Engineer: The target is a Fur family ferric uptake transcriptional regulator from Phycicoccus, possibly a single domain of it: MNPAVGYLTHLADQEGVTPIHNHEPSFWLRARLVDLHSRWNTGRMLTCRHVLTQPGGVFITALWLPEVMVCTSCAVDALRLPAAADLTCDRCSAPDPKTRAVAVDEQGVIVTFGLCPDCYRREMPA

The starting nanobody, numbered sequentially along its chain, is: QVQLQESGGGLVQAGGSLRLSCAASGRIDDSYTMGWFRQAPGKEREFVATIFLSSGKTYYTDSVKGRFTISRDNAKNTVYLQMNSLKPDDTAVYYCAARRGRGFYIRSIDYYDYWGQGTQVTVSS

Predicted starting complex, target first:
């Protein structure tokens, strides 16, 4: 079992994060995931020490802070948003008080980001 | 810039009910997440319940599901915790917490920026 999928369920049930199950990500999301993989493949990431010492662990990054990857224990502090960014859609850059936290599993890494209602509809499977 | 004040704590017999209130001194709007935590003597502060003011969506720790209800008033300056069927294990100081944001790790004390001073709830057997 992929432990990131289990952790997505935890985030949905307990932490107010909506999973997106995307076999075919939108063009926008695909571009963001390509950039993340480029960072991962070239080692251009800031990590907590637990990423190095827990190779089977669940790791998290955010599209608002793509240079950082941390374990689940470090995430609340390391991925903390300033208030303005927390209410700003990561797709369209518009502020919206109904922006929701969403997440995908990208090859065992949880990628979280915020979407306003309109962008959320654009990112859901048809 | 947001100050929180809890009230409504006290001594109650097991099986009884209490309603806690959390009044905010600053303006709280739909962009806030608000919640309740509790700390029993000798234990760490633990998550009880959270409400997203934007949607009204609520989350509870398993031990209080079906017994506790978090809610808000229509003026959005006060959040409540209705506690029914109280047990001695519910004895704790209850803290109100708030953060302006969309939510992420809402069960963590580190998520919340603003805290009240706490109100004591004691449930006698």
């Amino acid at each position: 079992m992929n432990p990131a999928v289990g952790y997505l369920t935890h985030l949905a049930d307990q932490e107010g994060v909506t999973p997106i199950h995307n076999h075919e990500p939108s063009f926008w999301l695909r571009a963001r995931l390509v950039d993340l993989h480029s960072r991962w493949n070239t080692g251009r990431m800031l990590t907590c020490r637990h990423v190095l010492t827990q190779p089977g662990g669940v790791f998290i990054t955010a599209l608002w802070l793509p240079e950082v990857m941390v374990c689940t224990s470090c995430a609340v502090d390391a991925l903390r948003l300033p208030a303005a960014a927390d209410l700003t859609c990561d797709r369209c850059s518009a502020p919206d008080p109904k922006t929701r936290a969403v997440a995908v599993d990208e090859q065992g890494v949880i990628v979280t980001f915020g979407l306003c209602p309109d962008c959320y509809r654009r990112e859901m499977p048809a | 810039q947001v100050q929180l004040q809890e009230s409504g704590g006290g001594l109650v017999q097991a099986g009884g009910s209490l309603r806690l209130s959390c009044a905010a001194s600053g303006r709280i709007d739909d962009s806030y997440t608000m919640g309740w935590f509790r700390q029993a003597p000798g234990k760490e502060r633990e998550f009880v319940a959270t409400i997203f003011l934007s949607s009204g969506k609520t989350y509870y720790t398993d031990s209080v599901k079906g017994r506790f209800t978090i809610s808000r008033d229509n003026a959005k300056n006060t959040v409540y915790l209705q506690m029914n069927s109280l047990k001695p294990d519910d004895t704790a100081v209850y803290y109100c917490a708030a953060r302006r944001g969309r939510g992420f790790y809402i069960r963590s004390i580190d998520y919340y920026d603003y805290w009240g001073q706490g109100t004591q709830v004691t449930v006698s057997s």

Analyst: Every structure and effect on binding here is a computed estimate, not a measurement.

Engineer: Does changing the binder's isoleucine 106 to lysine, in CDR3, favour or disfavour binding?

Analyst: It is predicted to disfavour binding strongly. Ile106 rests against the target's Glu15 and hydrogen bonds to it through its backbone. Lysine might seem a natural partner for glutamate, but the variant has no reliable pose, so the site may need a branched, nonpolar side chain.

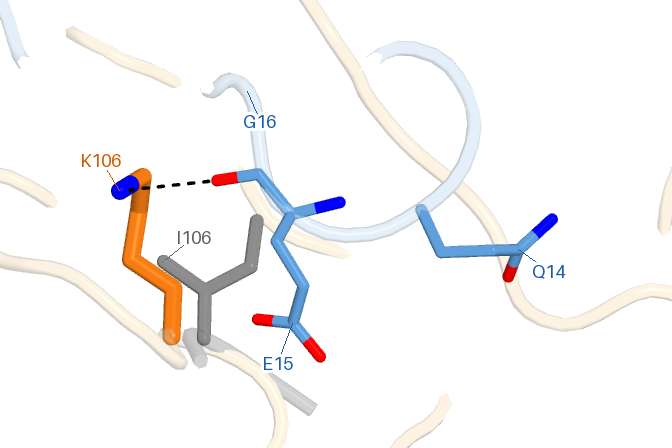
Isoleucine 106 to lysine near the target's Gln14, Glu15 and Gly16, with the old side chain gray, the new one orange and target residues blue. Throughout, dashed lines are the polar contacts of just the one model drawn; some don't hold up in repeat predictions, and the text doesn't count them.

Engineer: Does phenylalanine 104 to glycine, also in CDR3, make a better binder?

Analyst: Yes, by prediction, and it becomes the running best. The ring's packing against the target's Val17 and Thr112 gives way to a backbone hydrogen bond with Glu15. The binder's Arg102 gains bonds to the target backbone at Ala85 and Ala101, though its Tyr105 loses some contacts. Glycine's flexibility may let the loop settle better.

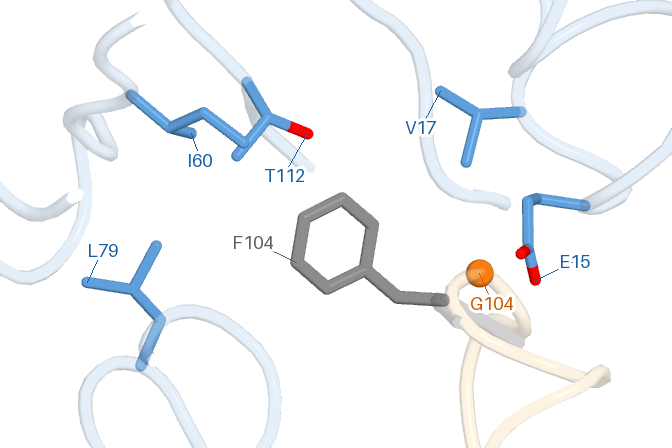
Phenylalanine 104 to glycine, with the target's Glu15, Val17 and Thr112.

Engineer: What's the binding outcome of arginine 102 to tyrosine?

Analyst: A large predicted reduction. This CDR3 arginine forms salt bridges with the target's Asp86 and Asp90, bonds to the backbone at Ala85, Asp86 and Thr88, and lies against Trp64. Tyrosine leaves no trustworthy pose, presumably because it cannot supply that charge or spread of hydrogen bonds.

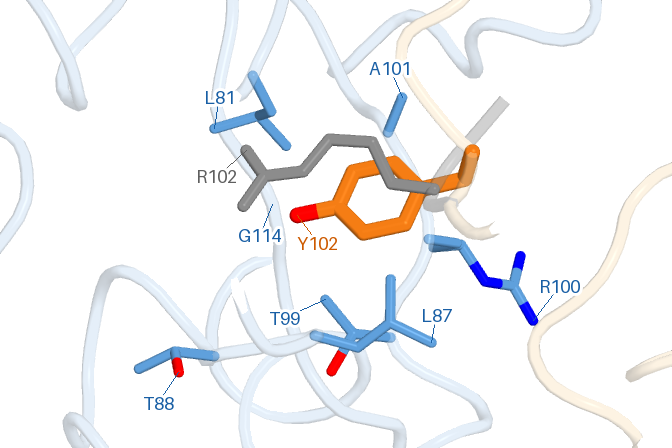
Arginine 102 to tyrosine, with the target's Thr88, Thr99, Arg100 and Ala101.

Engineer: With serine 54 to proline, in CDR2, would you call the binder stronger or weaker?

Analyst: Neither; predicted binding is comparable, so serine stays. Neither residue holds a steady contact with the target, which probably explains the tolerance. Elsewhere, the binder's Tyr105 gains a backbone bond to the target's Glu15, while its Phe52 loses touch with Gly16.

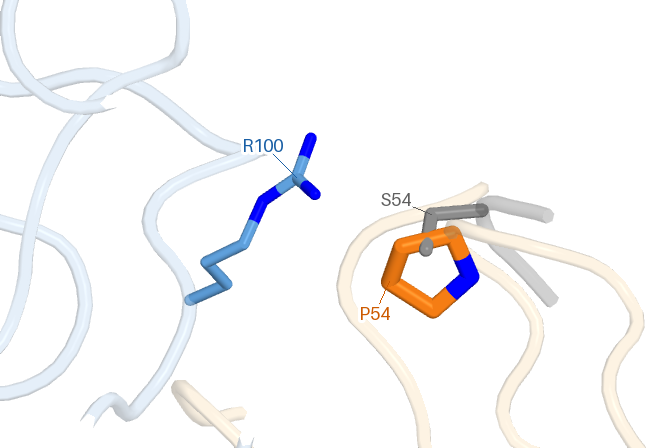
Serine 54 to proline, with the target's Arg100.

Engineer: Does the serine 31 to asparagine variant retain, exceed or fall short of the running best's binding?

Analyst: It is predicted to fall far short. Ser31, in CDR1, sits against the target's Leu87 and Pro97, and with asparagine no dependable pose emerges. The larger amide may not fit beside those nonpolar residues.

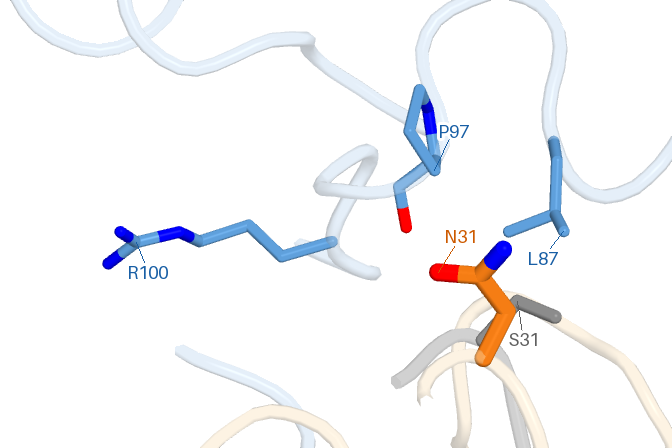
Serine 31 to asparagine, with the target's Leu87, Pro97 and Arg100.

Engineer: Is aspartate 110 to serine, in CDR3, an improvement or a regression?

Analyst: A predicted improvement, and the new running best. Asp110 touches the target's Val76 but puts a negative charge near its Asp77. Serine hydrogen bonds to Asp77 and keeps the backbone bond to Arg80, while the binder's Tyr105 gains a backbone bond to Glu15. Trading repulsion for a hydrogen bond is the likely benefit.

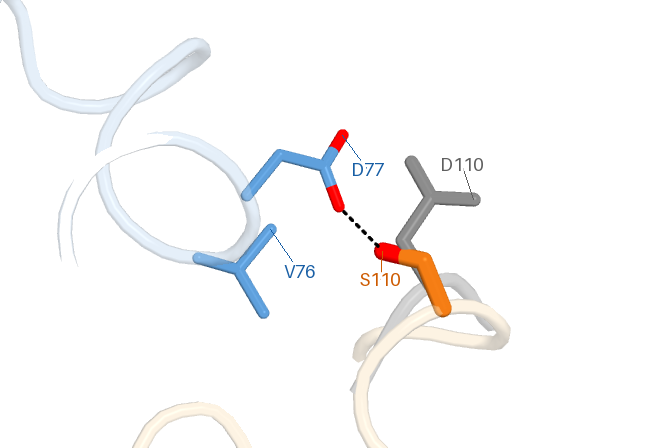
Aspartate 110 to serine, with the target's Val76 and Asp77.

Engineer: Does serine 54 to tyrosine favour or disfavour binding?

Analyst: It does neither in the prediction, and is not kept. Serine only grazes the target's Lys98, whereas the ring reaches its Arg100. Extra contact at this apparent edge of the interface seems to add little.

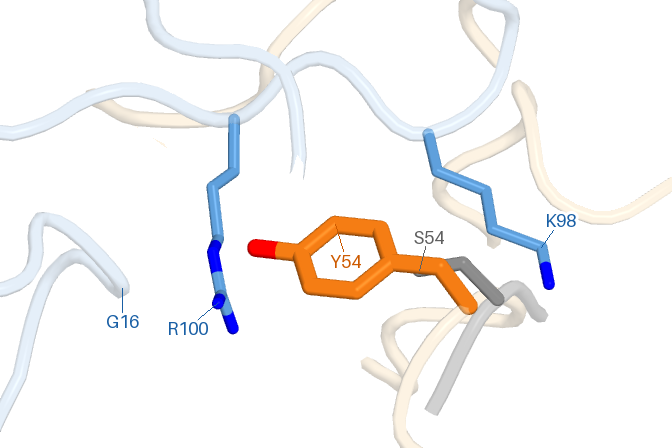
Serine 54 to tyrosine, with the target's Gly16, Lys98 and Arg100.

Engineer: Do arginine 100 to asparagine and aspartate 113 to proline, both in CDR3, make a better binder?

Analyst: No, a much worse one is expected. The binder's Arg100 lies along the target's Ala83 and Leu87, which the shorter asparagine hardly reaches. Proline gives up Asp113's salt bridge to the target's Arg80, and the binder's Tyr105 and Tyr111 lose backbone bonds too. Either change could be responsible.

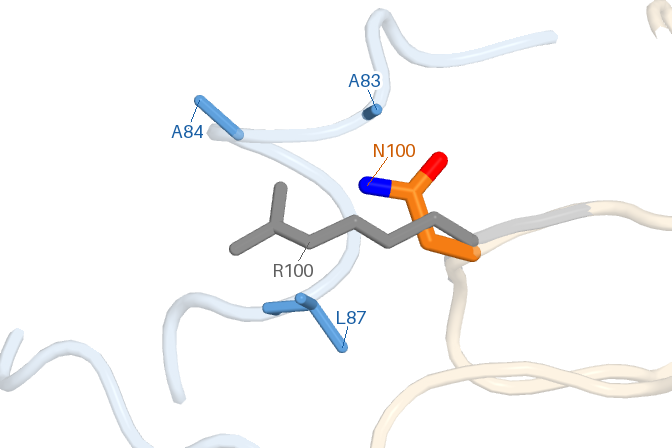
Arginine 100 to asparagine, with the target's Ala83, Ala84 and Leu87.

Engineer: What's the outcome of tyrosine 59 to lysine, in CDR2, with arginine 107 to lysine, in CDR3?

Analyst: A reduction in predicted binding. Tyr59 covers the target's Asp13, Gln14 and Gly16, and lysine trades that broad contact for a hydrogen bond to the Ala12 backbone. Lys107 keeps arginine's contacts with Gln14 and Glu15, but the binder's Tyr105 loses a backbone bond to Glu15. This variant alone cannot separate the two changes.

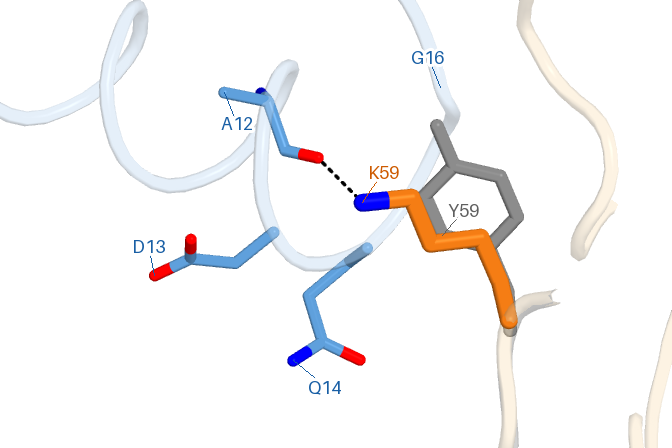
Tyrosine 59 to lysine, with the target's Ala12, Asp13, Gln14 and Gly16.

Engineer: With glycine 101 to valine and serine 110 to proline, both in CDR3, is the binder stronger or weaker?

Analyst: Much weaker, as modelled. Valine, like glycine, only brushes the target's Asp86, Leu87 and Thr99. Proline has neither a hydroxyl nor a backbone NH, and the bonds to the target's Asp77 and Arg80 disappear. The binder's Ser31 and Phe52 also lose packing. Both changes restrict the backbone, so either might distort the loop.

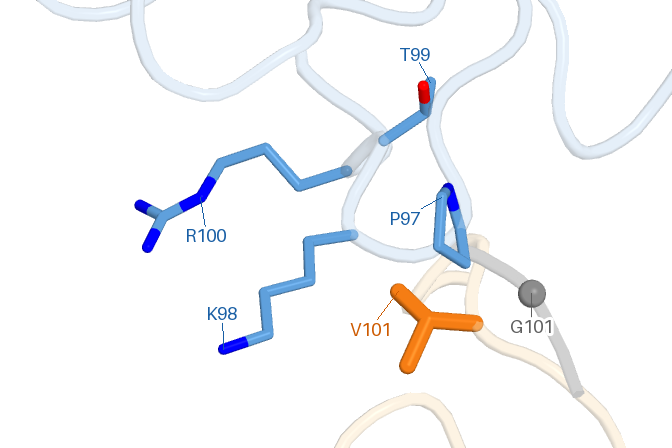
Glycine 101 to valine, with the old binder laid onto the new pose beside the target's Pro97, Lys98, Thr99 and Arg100.

Engineer: Does arginine 107 to lysine alone retain, exceed or fall short of the running best's binding?

Analyst: It falls short in the prediction, so it could account for the earlier loss alongside Lys59. Its own contacts with the target's Gln14 and Glu15 persist and don't explain the drop. However, the binder's Tyr105 again loses a backbone bond to Glu15, and Ile106 slips off Gln14, suggesting that arginine helps position its neighbours.

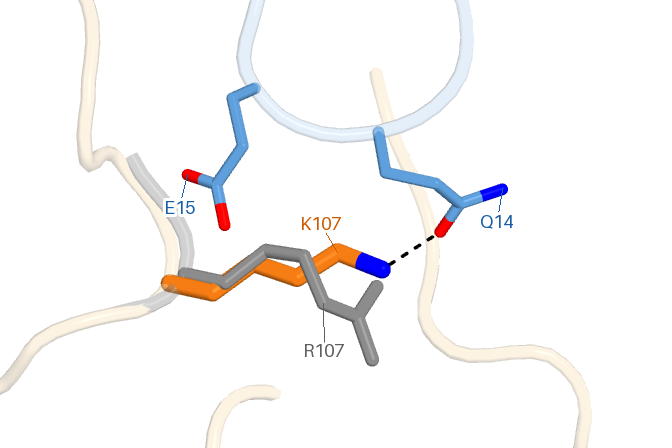
Arginine 107 to lysine, with the target's Gln14 and Glu15.

Engineer: Is arginine 102 to asparagine an improvement or a regression?

Analyst: A large predicted regression. Asparagine bonds to the target backbone at Pro97 and Thr99, but the salt bridges to Asp86 and Asp90 vanish, as does the bond from the binder's Gly104 to Glu15. Polarity without arginine's reach and charge appears insufficient.

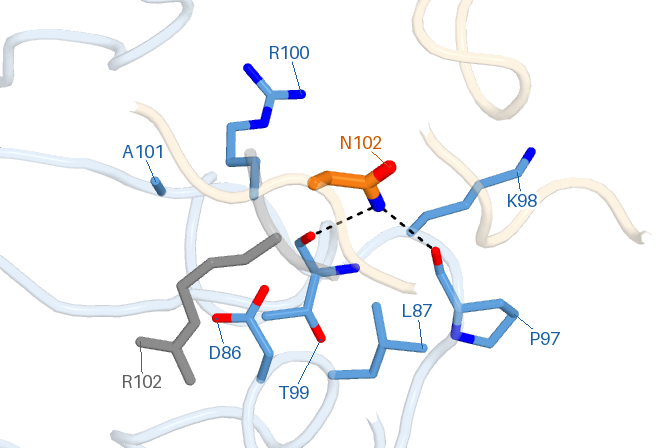
Arginine 102 to asparagine, with the target's Asp86, Pro97 and Thr99.

Engineer: Does serine 54 to aspartate favour or disfavour binding?

Analyst: Neither, as computed, so serine stays. Aspartate forms a salt bridge with the target's Arg100, while the binder's Ser31 loses contact with Leu87 and the binder's own Arg100 with Ala83. Proline, tyrosine and aspartate all leave predicted binding about level, so this position seems to matter little.

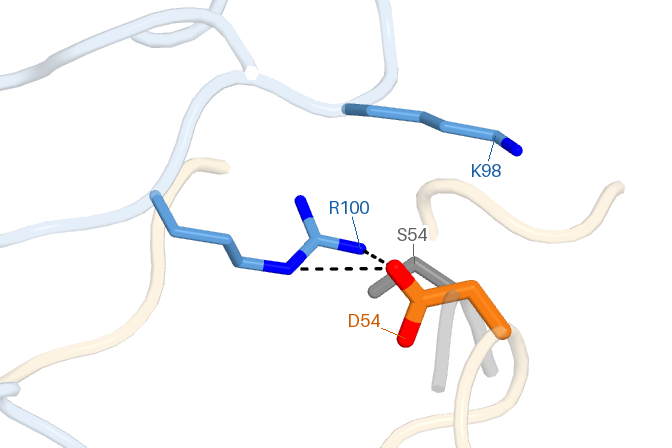
Serine 54 to aspartate, with the target's Lys98 and Arg100.

Engineer: Does arginine 102 to leucine make a better binder?

Analyst: No, a far worse one is predicted, with no credible pose. Leucine could mimic part of arginine's nonpolar stem, but offers nothing to the target's Asp86 and Asp90 or the nearby backbone oxygens.

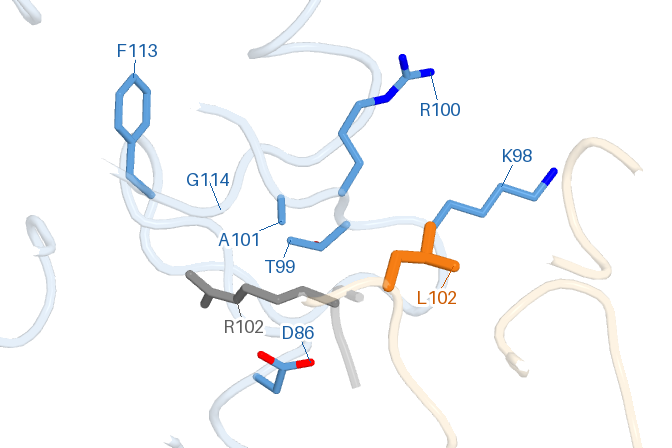
Arginine 102 to leucine, with the target's Asp86, Thr99, Ala101 and Gly114.

Engineer: What's the binding outcome of serine 31 to lysine?

Analyst: A large reduction is expected. Lysine still touches the target's Leu87 and Pro97, but the binder's Arg100, Tyr105 and Ile106 lose contacts with Ala83, Glu15 and Gln14 respectively. Taken with the asparagine result, this suggests that a larger residue here disturbs how the binder sits.

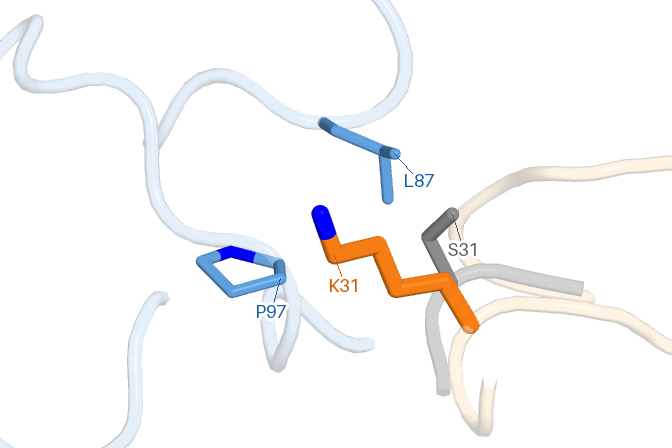
Serine 31 to lysine, with the target's Leu87 and Pro97.

Engineer: With glycine 101 to isoleucine and tyrosine 105 to alanine, is the binder stronger or weaker?

Analyst: Far weaker by prediction, and no pose is convincing. Gly101 makes only glancing contact, while Tyr105 rests on the target's Ala75 and Val76 and bonds to Glu15 through its backbone. Losing the ring could uncover that nonpolar patch, or isoleucine could strain CDR3; the effects are not separable.

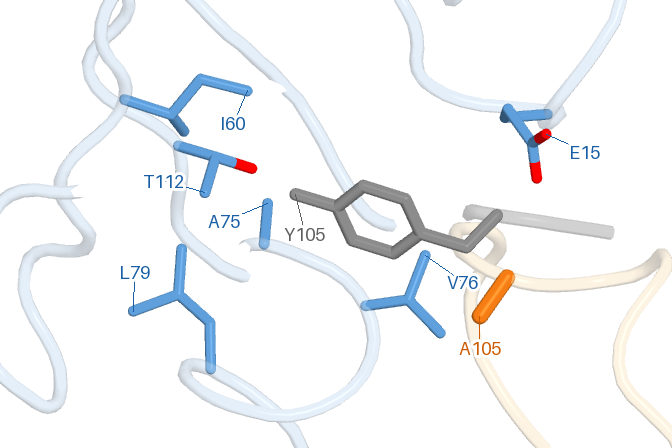
Tyrosine 105 to alanine, with the target's Glu15, Ile60, Ala75 and Val76.

Engineer: Does arginine 102 to glycine retain, exceed or fall short of the running best's binding?

Analyst: It is predicted to fall far short, without a reliable pose. Glycine removes the side chain that bridges the target's Asp86 and Asp90. Aromatic, polar, aliphatic and minimal replacements all fare badly, which points to arginine as an anchor.

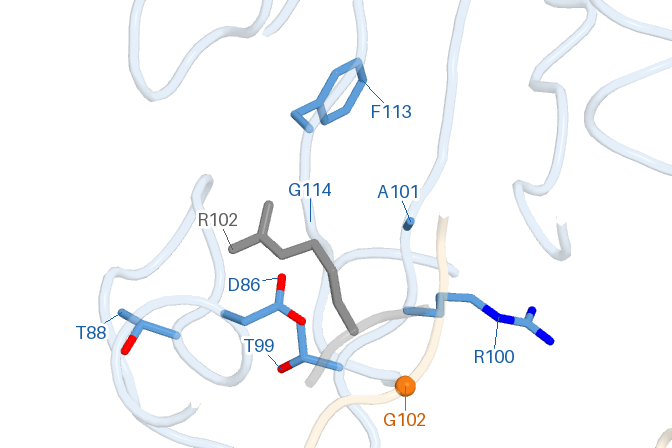
Arginine 102 to glycine, with the target's Asp86, Thr88, Thr99 and Ala101.

Engineer: Is serine 55 to aspartate, in CDR2, with tyrosine 111 to arginine, in CDR3, an improvement or a regression?

Analyst: A predicted improvement, and both are carried forward. Ser55 has no steady contact, and aspartate just skims the target's Arg100. Tyr111's backbone bond to the target's Arg80 gives way to arginine lying against Val76 and Arg80 and bonding to the Val76 backbone. That may outweigh the like charges now close together and the hydrogen bonds lost by the binder's Arg99, Gly104 and Tyr105, but neither change can be credited alone.

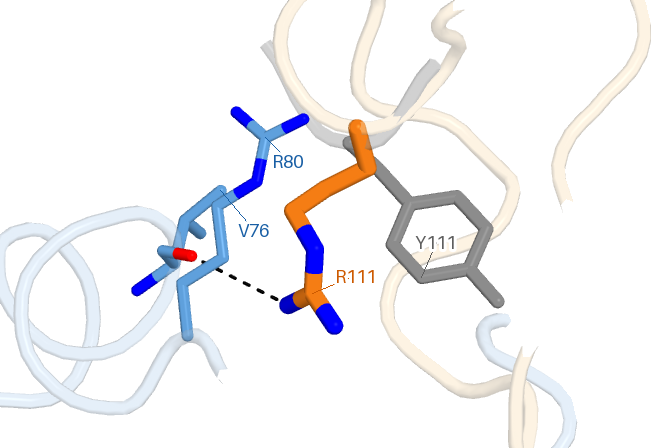
Tyrosine 111 to arginine, with the target's Val76 and Arg80.

Engineer: Which design is best overall?

Analyst: That one, which carries phenylalanine 104 to glycine, aspartate 110 to serine, serine 55 to aspartate and tyrosine 111 to arginine. It has a confidently modelled interface and is predicted to bind far better than the start: QVQLQESGGGLVQAGGSLRLSCAASGRIDDSYTMGWFRQAPGKEREFVATIFLSDGKTYYTDSVKGRFTISRDNAKNTVYLQMNSLKPDDTAVYYCAARRGRGGYIRSISRYDYWGQGTQVTVSS

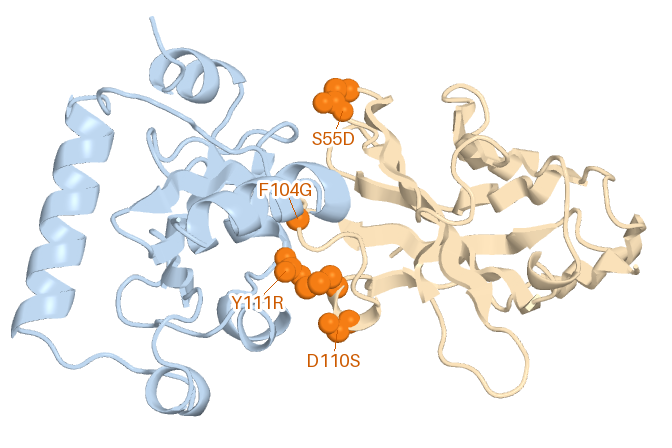
The whole final complex, target pale blue and binder pale orange, with side chains that differ from the start as orange spheres.

Engineer: What does this target want from a binder?

Analyst: The predictions favour an interface carried by CDR3, above all by Arg102 reaching the target's Asp86 and Asp90. Along the target's Gln14 and Glu15, they favour flexible Gly104, nonpolar Ile106 and Arg107 on the binder. Beside the target's Asp77 they prefer a small hydrogen bonding residue, Ser110, and against Leu87 and Pro97 a small Ser31.

Evidence from paired changes is less certain, but supports keeping the binder's Tyr105 on the target's Ala75 and Val76, its Arg100 on Leu87, its Asp113 with Arg80, its Gly101, and Asp55 together with Arg111. Position 54 tolerates varied side chains without gain.

The predictions argue against replacing Arg102, putting lysine at 106 or 107, enlarging residue 31 or placing negative charge beside the target's Asp77, and more tentatively against proline at 110 or 113 and branched residues at 101.